# Side-chain preferences of a nanobody against a TetR family regulator

The target was a TetR family transcriptional regulator C-terminal domain-containing protein from Streptomyces, and the sequence used may represent a single domain of it. The binding site lay almost entirely on helices, where aromatic and aliphatic side chains were interspersed with charged ones, notably arginines.

Target sequence: LLPGGPADHSPVRRLAGFLGRTTGEEYDAISRLWINARHLSRYRPALRDRVAEQEAAWRGRLEGLIREGVERGEFRTPDPSVTTVQILVVLDGLGVHANTDTSGQPTAVTRMAHATAERELGLAEGALSTSAT

Starting nanobody (VHH): EVQLVESGGGVVQPGRSLRLSCAASGFSIGTYDMHWVRQAPGKGLEWIGNIDWIEQIEYNPSLKSLVTISRDDSTNTLYLQMNSLRAEDTAIYYCARSLNFTGPRIEGLDYWGKGTLVTVSS

This is the structural model for those sequences.
């Protein structure tokens, strides 16, 4: 009984849920923490090691989800590791801009992580949308 | 203000099941790693397991056959289902939050609930 909950969510639904949560103030605060930690890691070897460990774990978790989706036939990608990095690079860039700009970003920009994931995973446009309406 | 409130504890007979809840406020539980930790009388803290931001679940290997972790993002609530309870499962059960992948390491947990007592006795 290792999987959780009354219903297991599919890889597509889990990825869509995650990406939907990346467009808000709460995720921006998380991004700010990691931006700061990466900067300080240049000067603090113990922090560098912890940052590297956490980034590898984060990457591994997302890659694992992508590989599960490929196994279930929900995603198509020739290289799940590359797709994972592509998504994370976009999220990192969005996080930097969200935390350094005083004005909001256009929807087309804030959706870049969704668009990248949809394209690189062989999904229809909007397949990863979790819009409430 | 971040708050975590556990509930569902109490006295249960051995062999029974119990489901604990952790109501979160001030943040979205789907955005963080959420953990269950317990402390038996006179013992140290024991990590039970977690559910992460992509709904991947890890368990303490010694407990994984006995527990199930789940969450409901719509009610912002974390759950711990415990089965076939034994006297040794008597403990205060805590839910806790972290921003990172701590696994069995509990030093990365930044917010804790007050705990709910589970007593397994005849």
């Amino acid at each position: 009984l290792l999987p959780g909950g009354p219903a297991d969510h599919s890889p597509v639904r889990r990825l869509a849920g995650f990406l939907g949560r990346t467009t808000g103030e709460e995720y921006d605060a998380i991004s700010r923490l990691w931006i700061n930690a990466r900067h300080l890691s240049r000067y603090r070897p113990a922090l560098r090691d912890r940052v590297a460990e956490q980034e590898a774990a984060w990457r591994g978790r997302l890659e694992g989800l992508i590989r599960e989706g490929v196994e279930r036939g929900e995603f198509r990608t020739p290289d799940p590791s590359v797709t994972t990095v592509q998504i994370l690079v976009v999220l990192d860039g969005l996080g930097v801009h969200a935390n350094t700009d005083t004005s909001g970003q256009p929807t087309a920009v804030t959706r870049m992580a969704h668009a990248t994931a949809e394209r690189e995973l062989g999904l229809a446009e909007g397949a990863l949308s979790t819009s409430a309406t | 203000e971040v708050q975590l409130v556990e509930s569902g504890g109490g006295v249960v007979q051995p062999g029974r099941s119990l489901r604990l809840s952790c109501a979160a406020s001030g943040f979205s539980i789907g955005t963080y790693d959420m953990h269950w930790v317990r402390q038996a009388p006179g013992k140290g803290l024991e990590w039970i397991g977690n559910i992460d931001w992509i709904e991947q679940i890890e368990y303490n290997p010694s407990l994984k056959s006995l527990v199930t972790i789940s969450r409901d993002d719509s009610t912002n609530t974390l759950y711990l289902q415990m089965n076939s309870l034994r006297a040794e499962d008597t403990a205060i059960y805590y839910c806790a939050r972290s921003l990172n992948f701590t696994g069995p390491r509990i030093e990365g947990l930044d917010y804790w609930g007050k705990g709910t007592l589970v007593t397994v006795s005849s």

Residues are numbered sequentially along each chain, not by an antibody convention. All structures and changes in binding were predicted computationally, and none was measured experimentally.

In the starting model, the binder's CDR1 lay against target residues R21, E26 and I30. CDR2 covered the target's F18, W58 and L65 and the nearby R14 and R61, while CDR3 reached its I30, Q54, W58 and R61. Each trial made one swap in the best design so far, termed the baseline, and was compared with it.

## The CDR3 contacts and the CDR1 backbone

In trial 1, the CDR3 swap N100F was predicted to strengthen binding. Both asparagine and phenylalanine rested against the target's Q54, so no new partner accounted for the gain. The larger, nonpolar side chain may have covered this part of the helix better, or avoided the cost of shielding an amide from water. N100F entered the baseline.

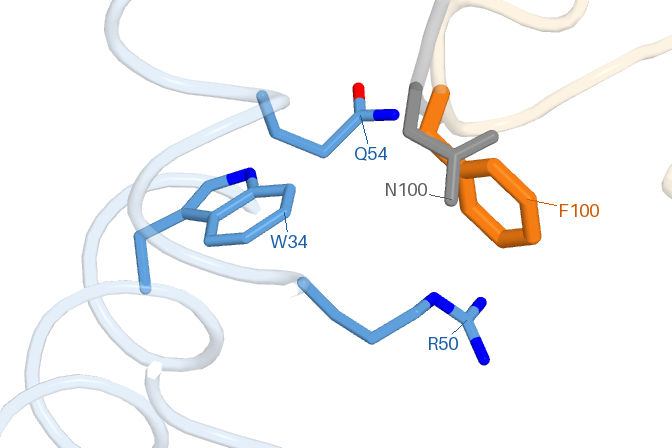
N100F near target residues W34, R50 and Q54, with the old side chain in gray, the new one in orange and the target's residues in blue. Each close-up shows one of several predicted models, with close polar atoms joined by dashes; the discussion ignores those that don't recur across predictions.

Trial 2 introduced G30L into CDR1, and predicted affinity fell sharply. The glycine backbone had formed a hydrogen bond with the target's R21, whereas the leucine variant could not be placed reliably on the target. Glycine fits tight spaces and adopts backbone angles that other residues disfavor, and either property may have mattered here. G30 was retained.

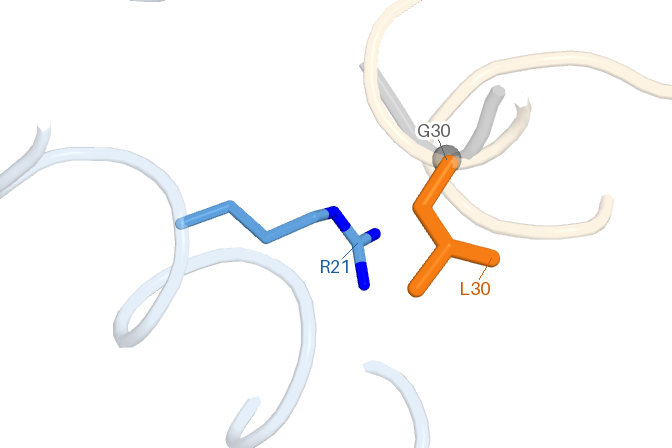
G30L beside the target's R21.

With F101P in CDR3, trial 3 underperformed in silico. Phenylalanine had lain against the target's A57, W58 and R61 while its backbone hydrogen-bonded to Q54. Proline instead touched the target's I30, and the binder shifted position. Proline lacks an aromatic ring and an amide hydrogen, and it also restricts the backbone, so several causes were plausible. The swap was discarded.

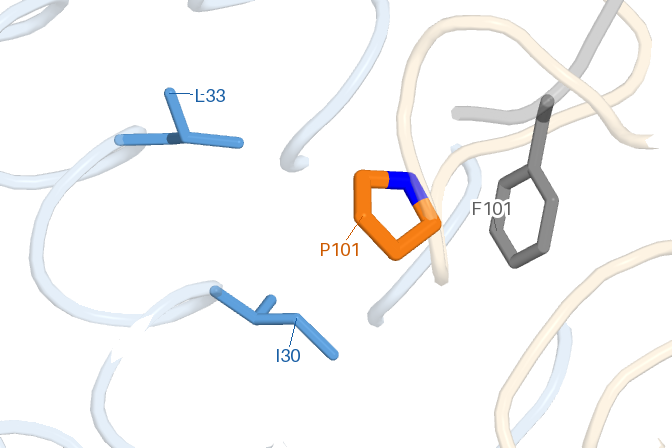
F101P with target residues I30 and L33, the old binder superimposed on the new pose.

## CDR2 and CDR1 near the target's H9 and E26

The CDR2 swap E55V, in trial 4, left predicted affinity about the same. Valine kept the contact with the target's R14 but gave up glutamate's hydrogen bond and packing with H9. Elsewhere, the binder's F100 gained contact with the target's W34. Either the interaction with H9, a loop residue, was worth little, or the new contact offset its loss. The baseline kept E55.

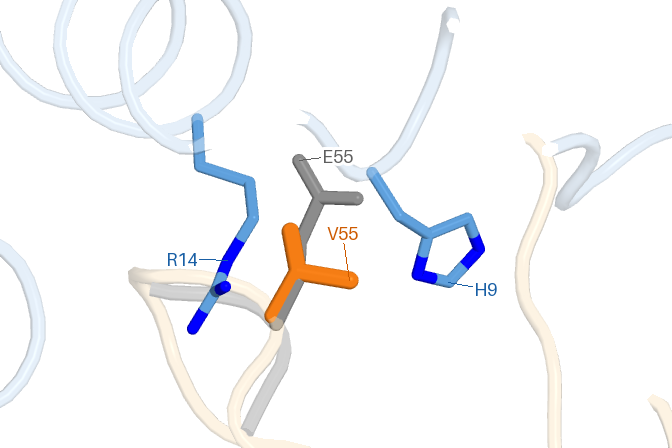
E55V alongside target residues H9 and R14.

Trial 5 tested F27N in CDR1, and the predicted effect was neutral. Both side chains only grazed the target's E26, which suggested that the ring contributed little to the interface. A contact between the binder's L99 and the target's L33 disappeared without evident cost. The swap was not carried forward.

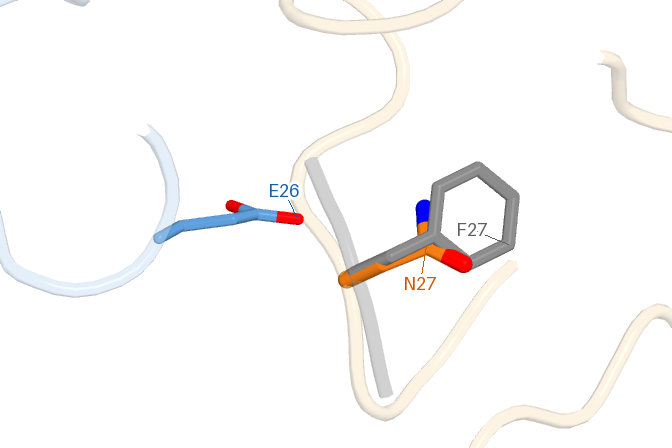
F27N near the target's E26.

In trial 6, the CDR1 variant T31L was predicted to bind more tightly. Threonine had packed against the target's E26 alone, while leucine also reached R21 and I30. Arginine and glutamate carry their charges on hydrocarbon stems, which together with I30 probably offered leucine a suitable nonpolar surface. The binder's F100 also gained contact with the target's W34, although its E55 and L99 no longer packed against the target's H9 and L33, respectively. T31L joined N100F in the baseline.

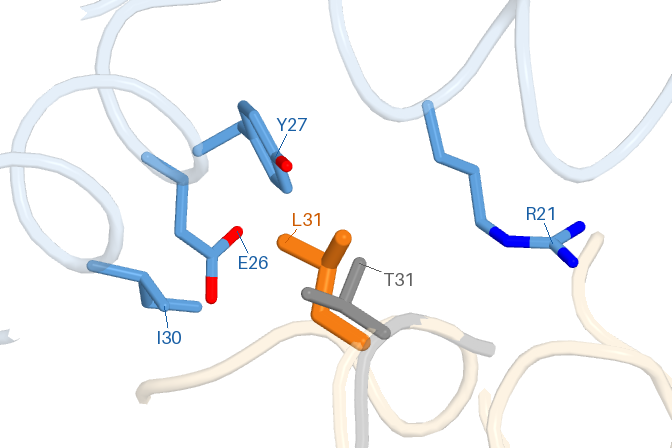
T31L among target residues R21, E26, Y27 and I30.

## Along CDR2

Trial 7 shortened a side chain with I57V and produced no appreciable change in predicted binding. Isoleucine had merely brushed the target's G4, and valine made no consistent contact. The binder's I54 also lost contact with the target's F18, apparently without penalty. The baseline stood.

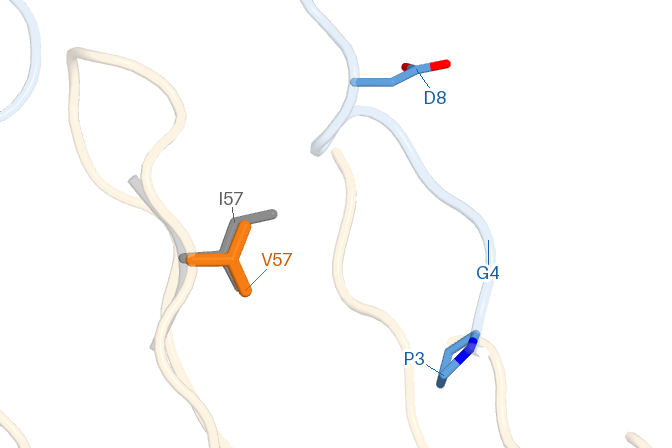
I57V with target residues P3, G4 and D8.

The swap in trial 8, I54E, was predicted to weaken binding greatly. Isoleucine had nestled against the target's F18, R61 and L65, with a backbone hydrogen bond to R14. The glutamate variant yielded no dependable model of the complex, so its contacts could not be examined. A likely cause was the cost of burying a carboxylate among nonpolar side chains, even with arginines nearby. I54 was retained.

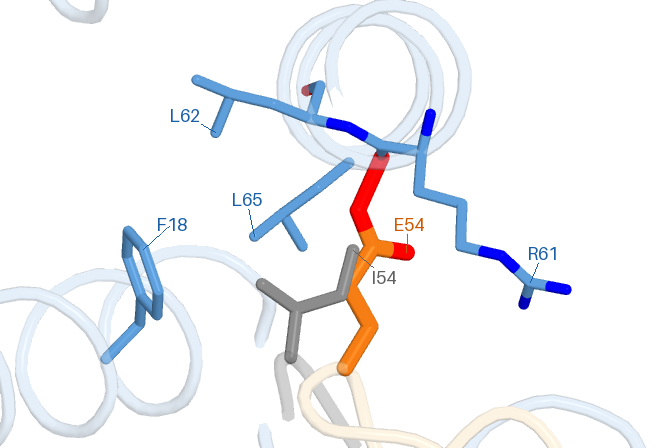
I54E with target residues F18, R61, L62 and L65.

Trial 9 removed a side chain altogether with I57G, and the variant matched the baseline in silico. A glancing contact with the target's G4 gave way to equally faint ones with L1, L2 and P3. The binder's E55 regained its packing against the target's H9, while I54 lost contact with the target's F18. Together with I57V, this suggested that position 57 carried little of the interface. The swap was not adopted.

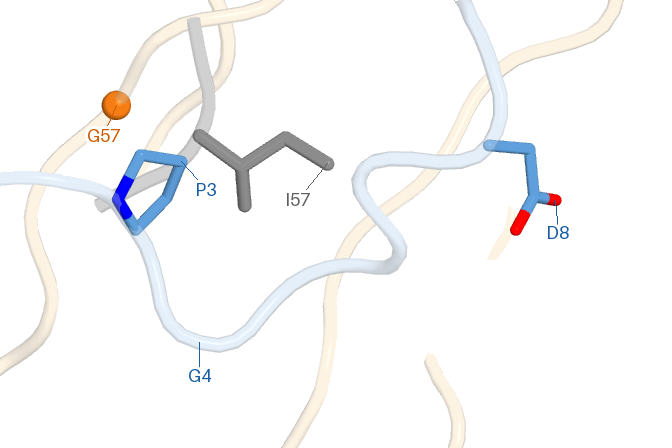
I57G near target residues P3, G4 and D8.

Predicted affinity held steady with E58L in trial 10. Glutamate had been only marginally in touch with the target's R61, and leucine found no stable partner. New contacts from the binder's W53 to the target's R61, and from its E55 to the target's H9, brought no net benefit. E58 remained in the baseline.

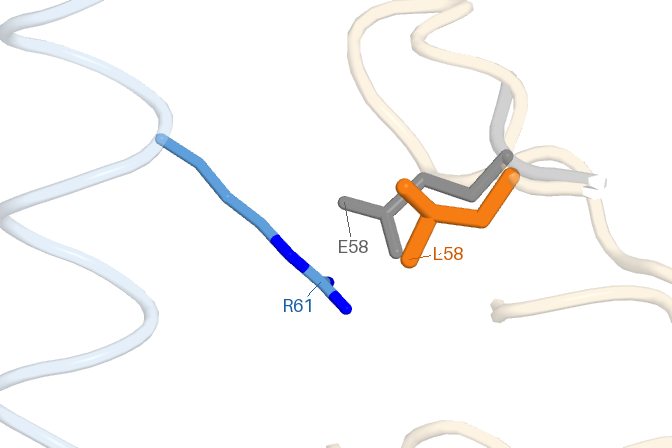
E58L beside the target's R61.

## Around the target's W34 and W58

Trial 11 returned to CDR3 with F100I, whose predicted effect was negligible. Isoleucine met the target's W34 and Q54, as phenylalanine had, and the binder's E58 formed a salt bridge with the target's R61. Read alongside N100F, this implied that position 100 benefited from nonpolar bulk without requiring an aromatic ring. The baseline kept F100.

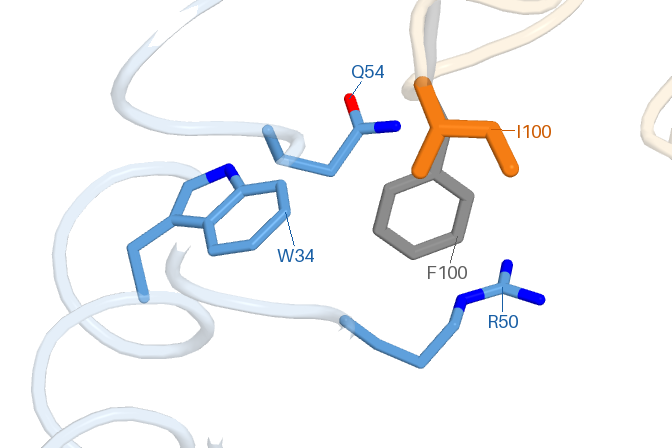
F100I with target residues W34, R50 and Q54.

In trial 12, the CDR2 swap W53M outperformed the baseline in silico. Methionine preserved tryptophan's packing against the target's F18 and W58 and its backbone hydrogen bond to R21. The differences lay elsewhere: the binder's L31 reached the target's Y27, its I54 reached the target's W58, and its E58 formed a salt bridge with the target's R61. A slimmer, more flexible side chain may have let the surrounding residues settle closer. The salt bridge alone was an unlikely explanation, since it had also appeared with F100I. W53M was carried forward.

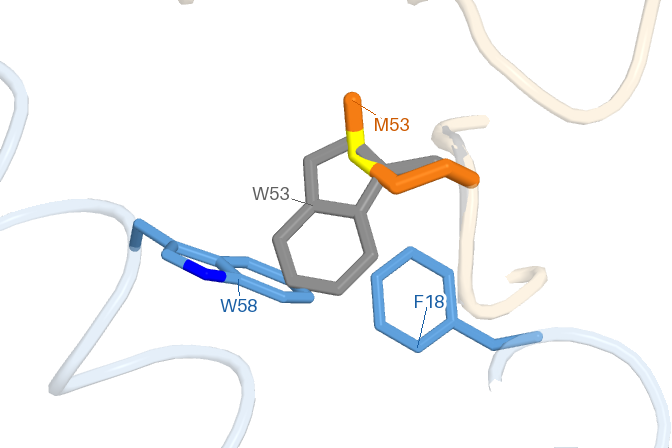
W53M against target residues F18 and W58.

## Beside the target's arginines

Trial 13 made the CDR2 swap E55D, and the predicted effect was negative. Both acids lay against the target's R14, so the contacts did not explain the result. Valine had been tolerated on an earlier baseline, which argued against a simple need for length or charge. Aspartate may have held its charge unfavorably close to the loop backbone. E55 was retained.

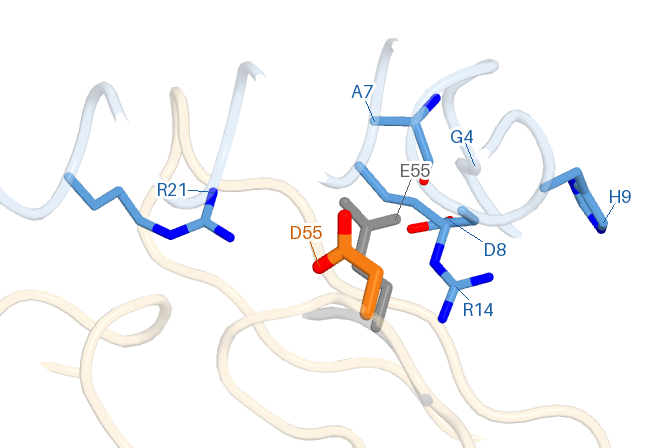
E55D with target residues G4, A7, D8, H9, R14 and R21.

The CDR1 variant G30W, in trial 14, was predicted to bind more weakly. Tryptophan packed against the target's R21, but the backbone hydrogen bond that glycine had made was lost. That arginine also lost its contact with the binder's L31 and its hydrogen bond to the backbone of M53. An added side chain thus appeared to disturb an arrangement shared by CDR1 and CDR2. Size alone did not set the penalty, because the smaller leucine had cost more on an earlier baseline. Glycine stayed.

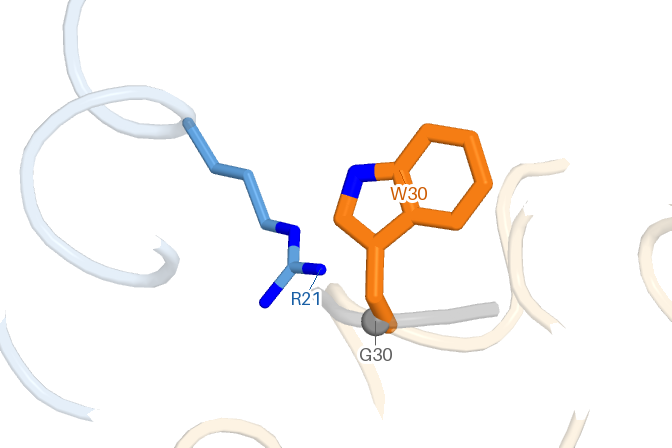
G30W next to the target's R21.

With F101E in CDR3, predicted affinity fell in trial 15. Glutamate kept the backbone hydrogen bond to the target's Q54 and the contact with A57, but exchanged the ring's packing against W58 and R61 for a salt bridge to R61. The binder's D33 also paired with that arginine and D52 packed against it, while E58 lost its bridge. The new ion pairs seemingly could not replace the aromatic contact, which proline had also removed. The swap was rejected.

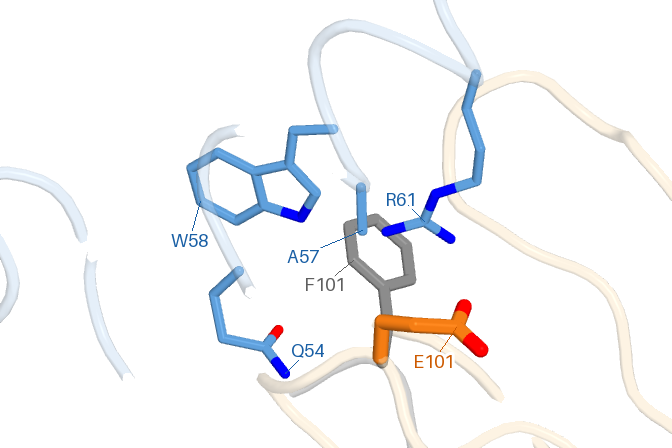
F101E among target residues Q54, A57, W58 and R61.

## The interface as a whole

The best design was that of trial 12, which combined T31L, W53M and N100F. It far outperformed the starting nanobody in silico, and its interface was modelled with confidence.

Final nanobody: EVQLVESGGGVVQPGRSLRLSCAASGFSIGLYDMHWVRQAPGKGLEWIGNIDMIEQIEYNPSLKSLVTISRDDSTNTLYLQMNSLRAEDTAIYYCARSLFFTGPRIEGLDYWGKGTLVTVSS

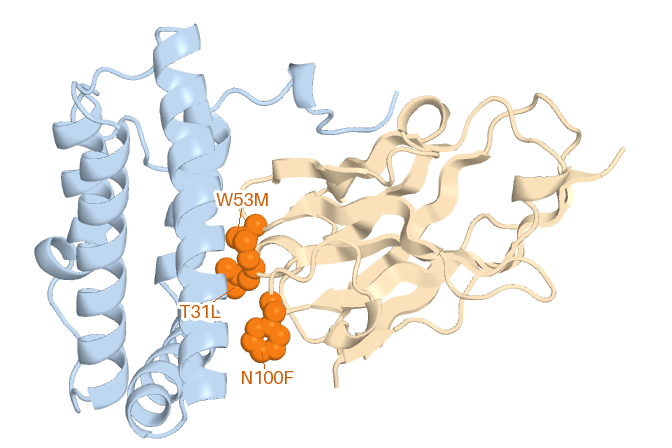
The final complex, with the target in pale blue, the binder in pale orange and the side chains that differ from the start as orange spheres.

The predictions favored nonpolar side chains from all three CDRs against the target's helices. These were leucine at binder position 31, reaching the target's Y27 and I30; methionine at 53 and isoleucine at 54, over its F18 and W58; phenylalanine or isoleucine at 100, beside its W34 and Q54; and phenylalanine at 101, across its A57, W58 and R61. Glycine was preferred at 30, where the backbone met the target's R21. Polar links from the binder's S28, D52 and D73 to the target's E26, R61 and R21, respectively, were present in the final model, but those binder positions were never varied.

Binder positions 27, 57 and 58 tolerated the swaps tried and offered no predicted gain. The predictions disfavored bulky side chains at 30, aspartate at 55, proline at 101, and glutamate in place of the nonpolar residues at 54 or 101, however inviting the target's neighboring arginines appeared.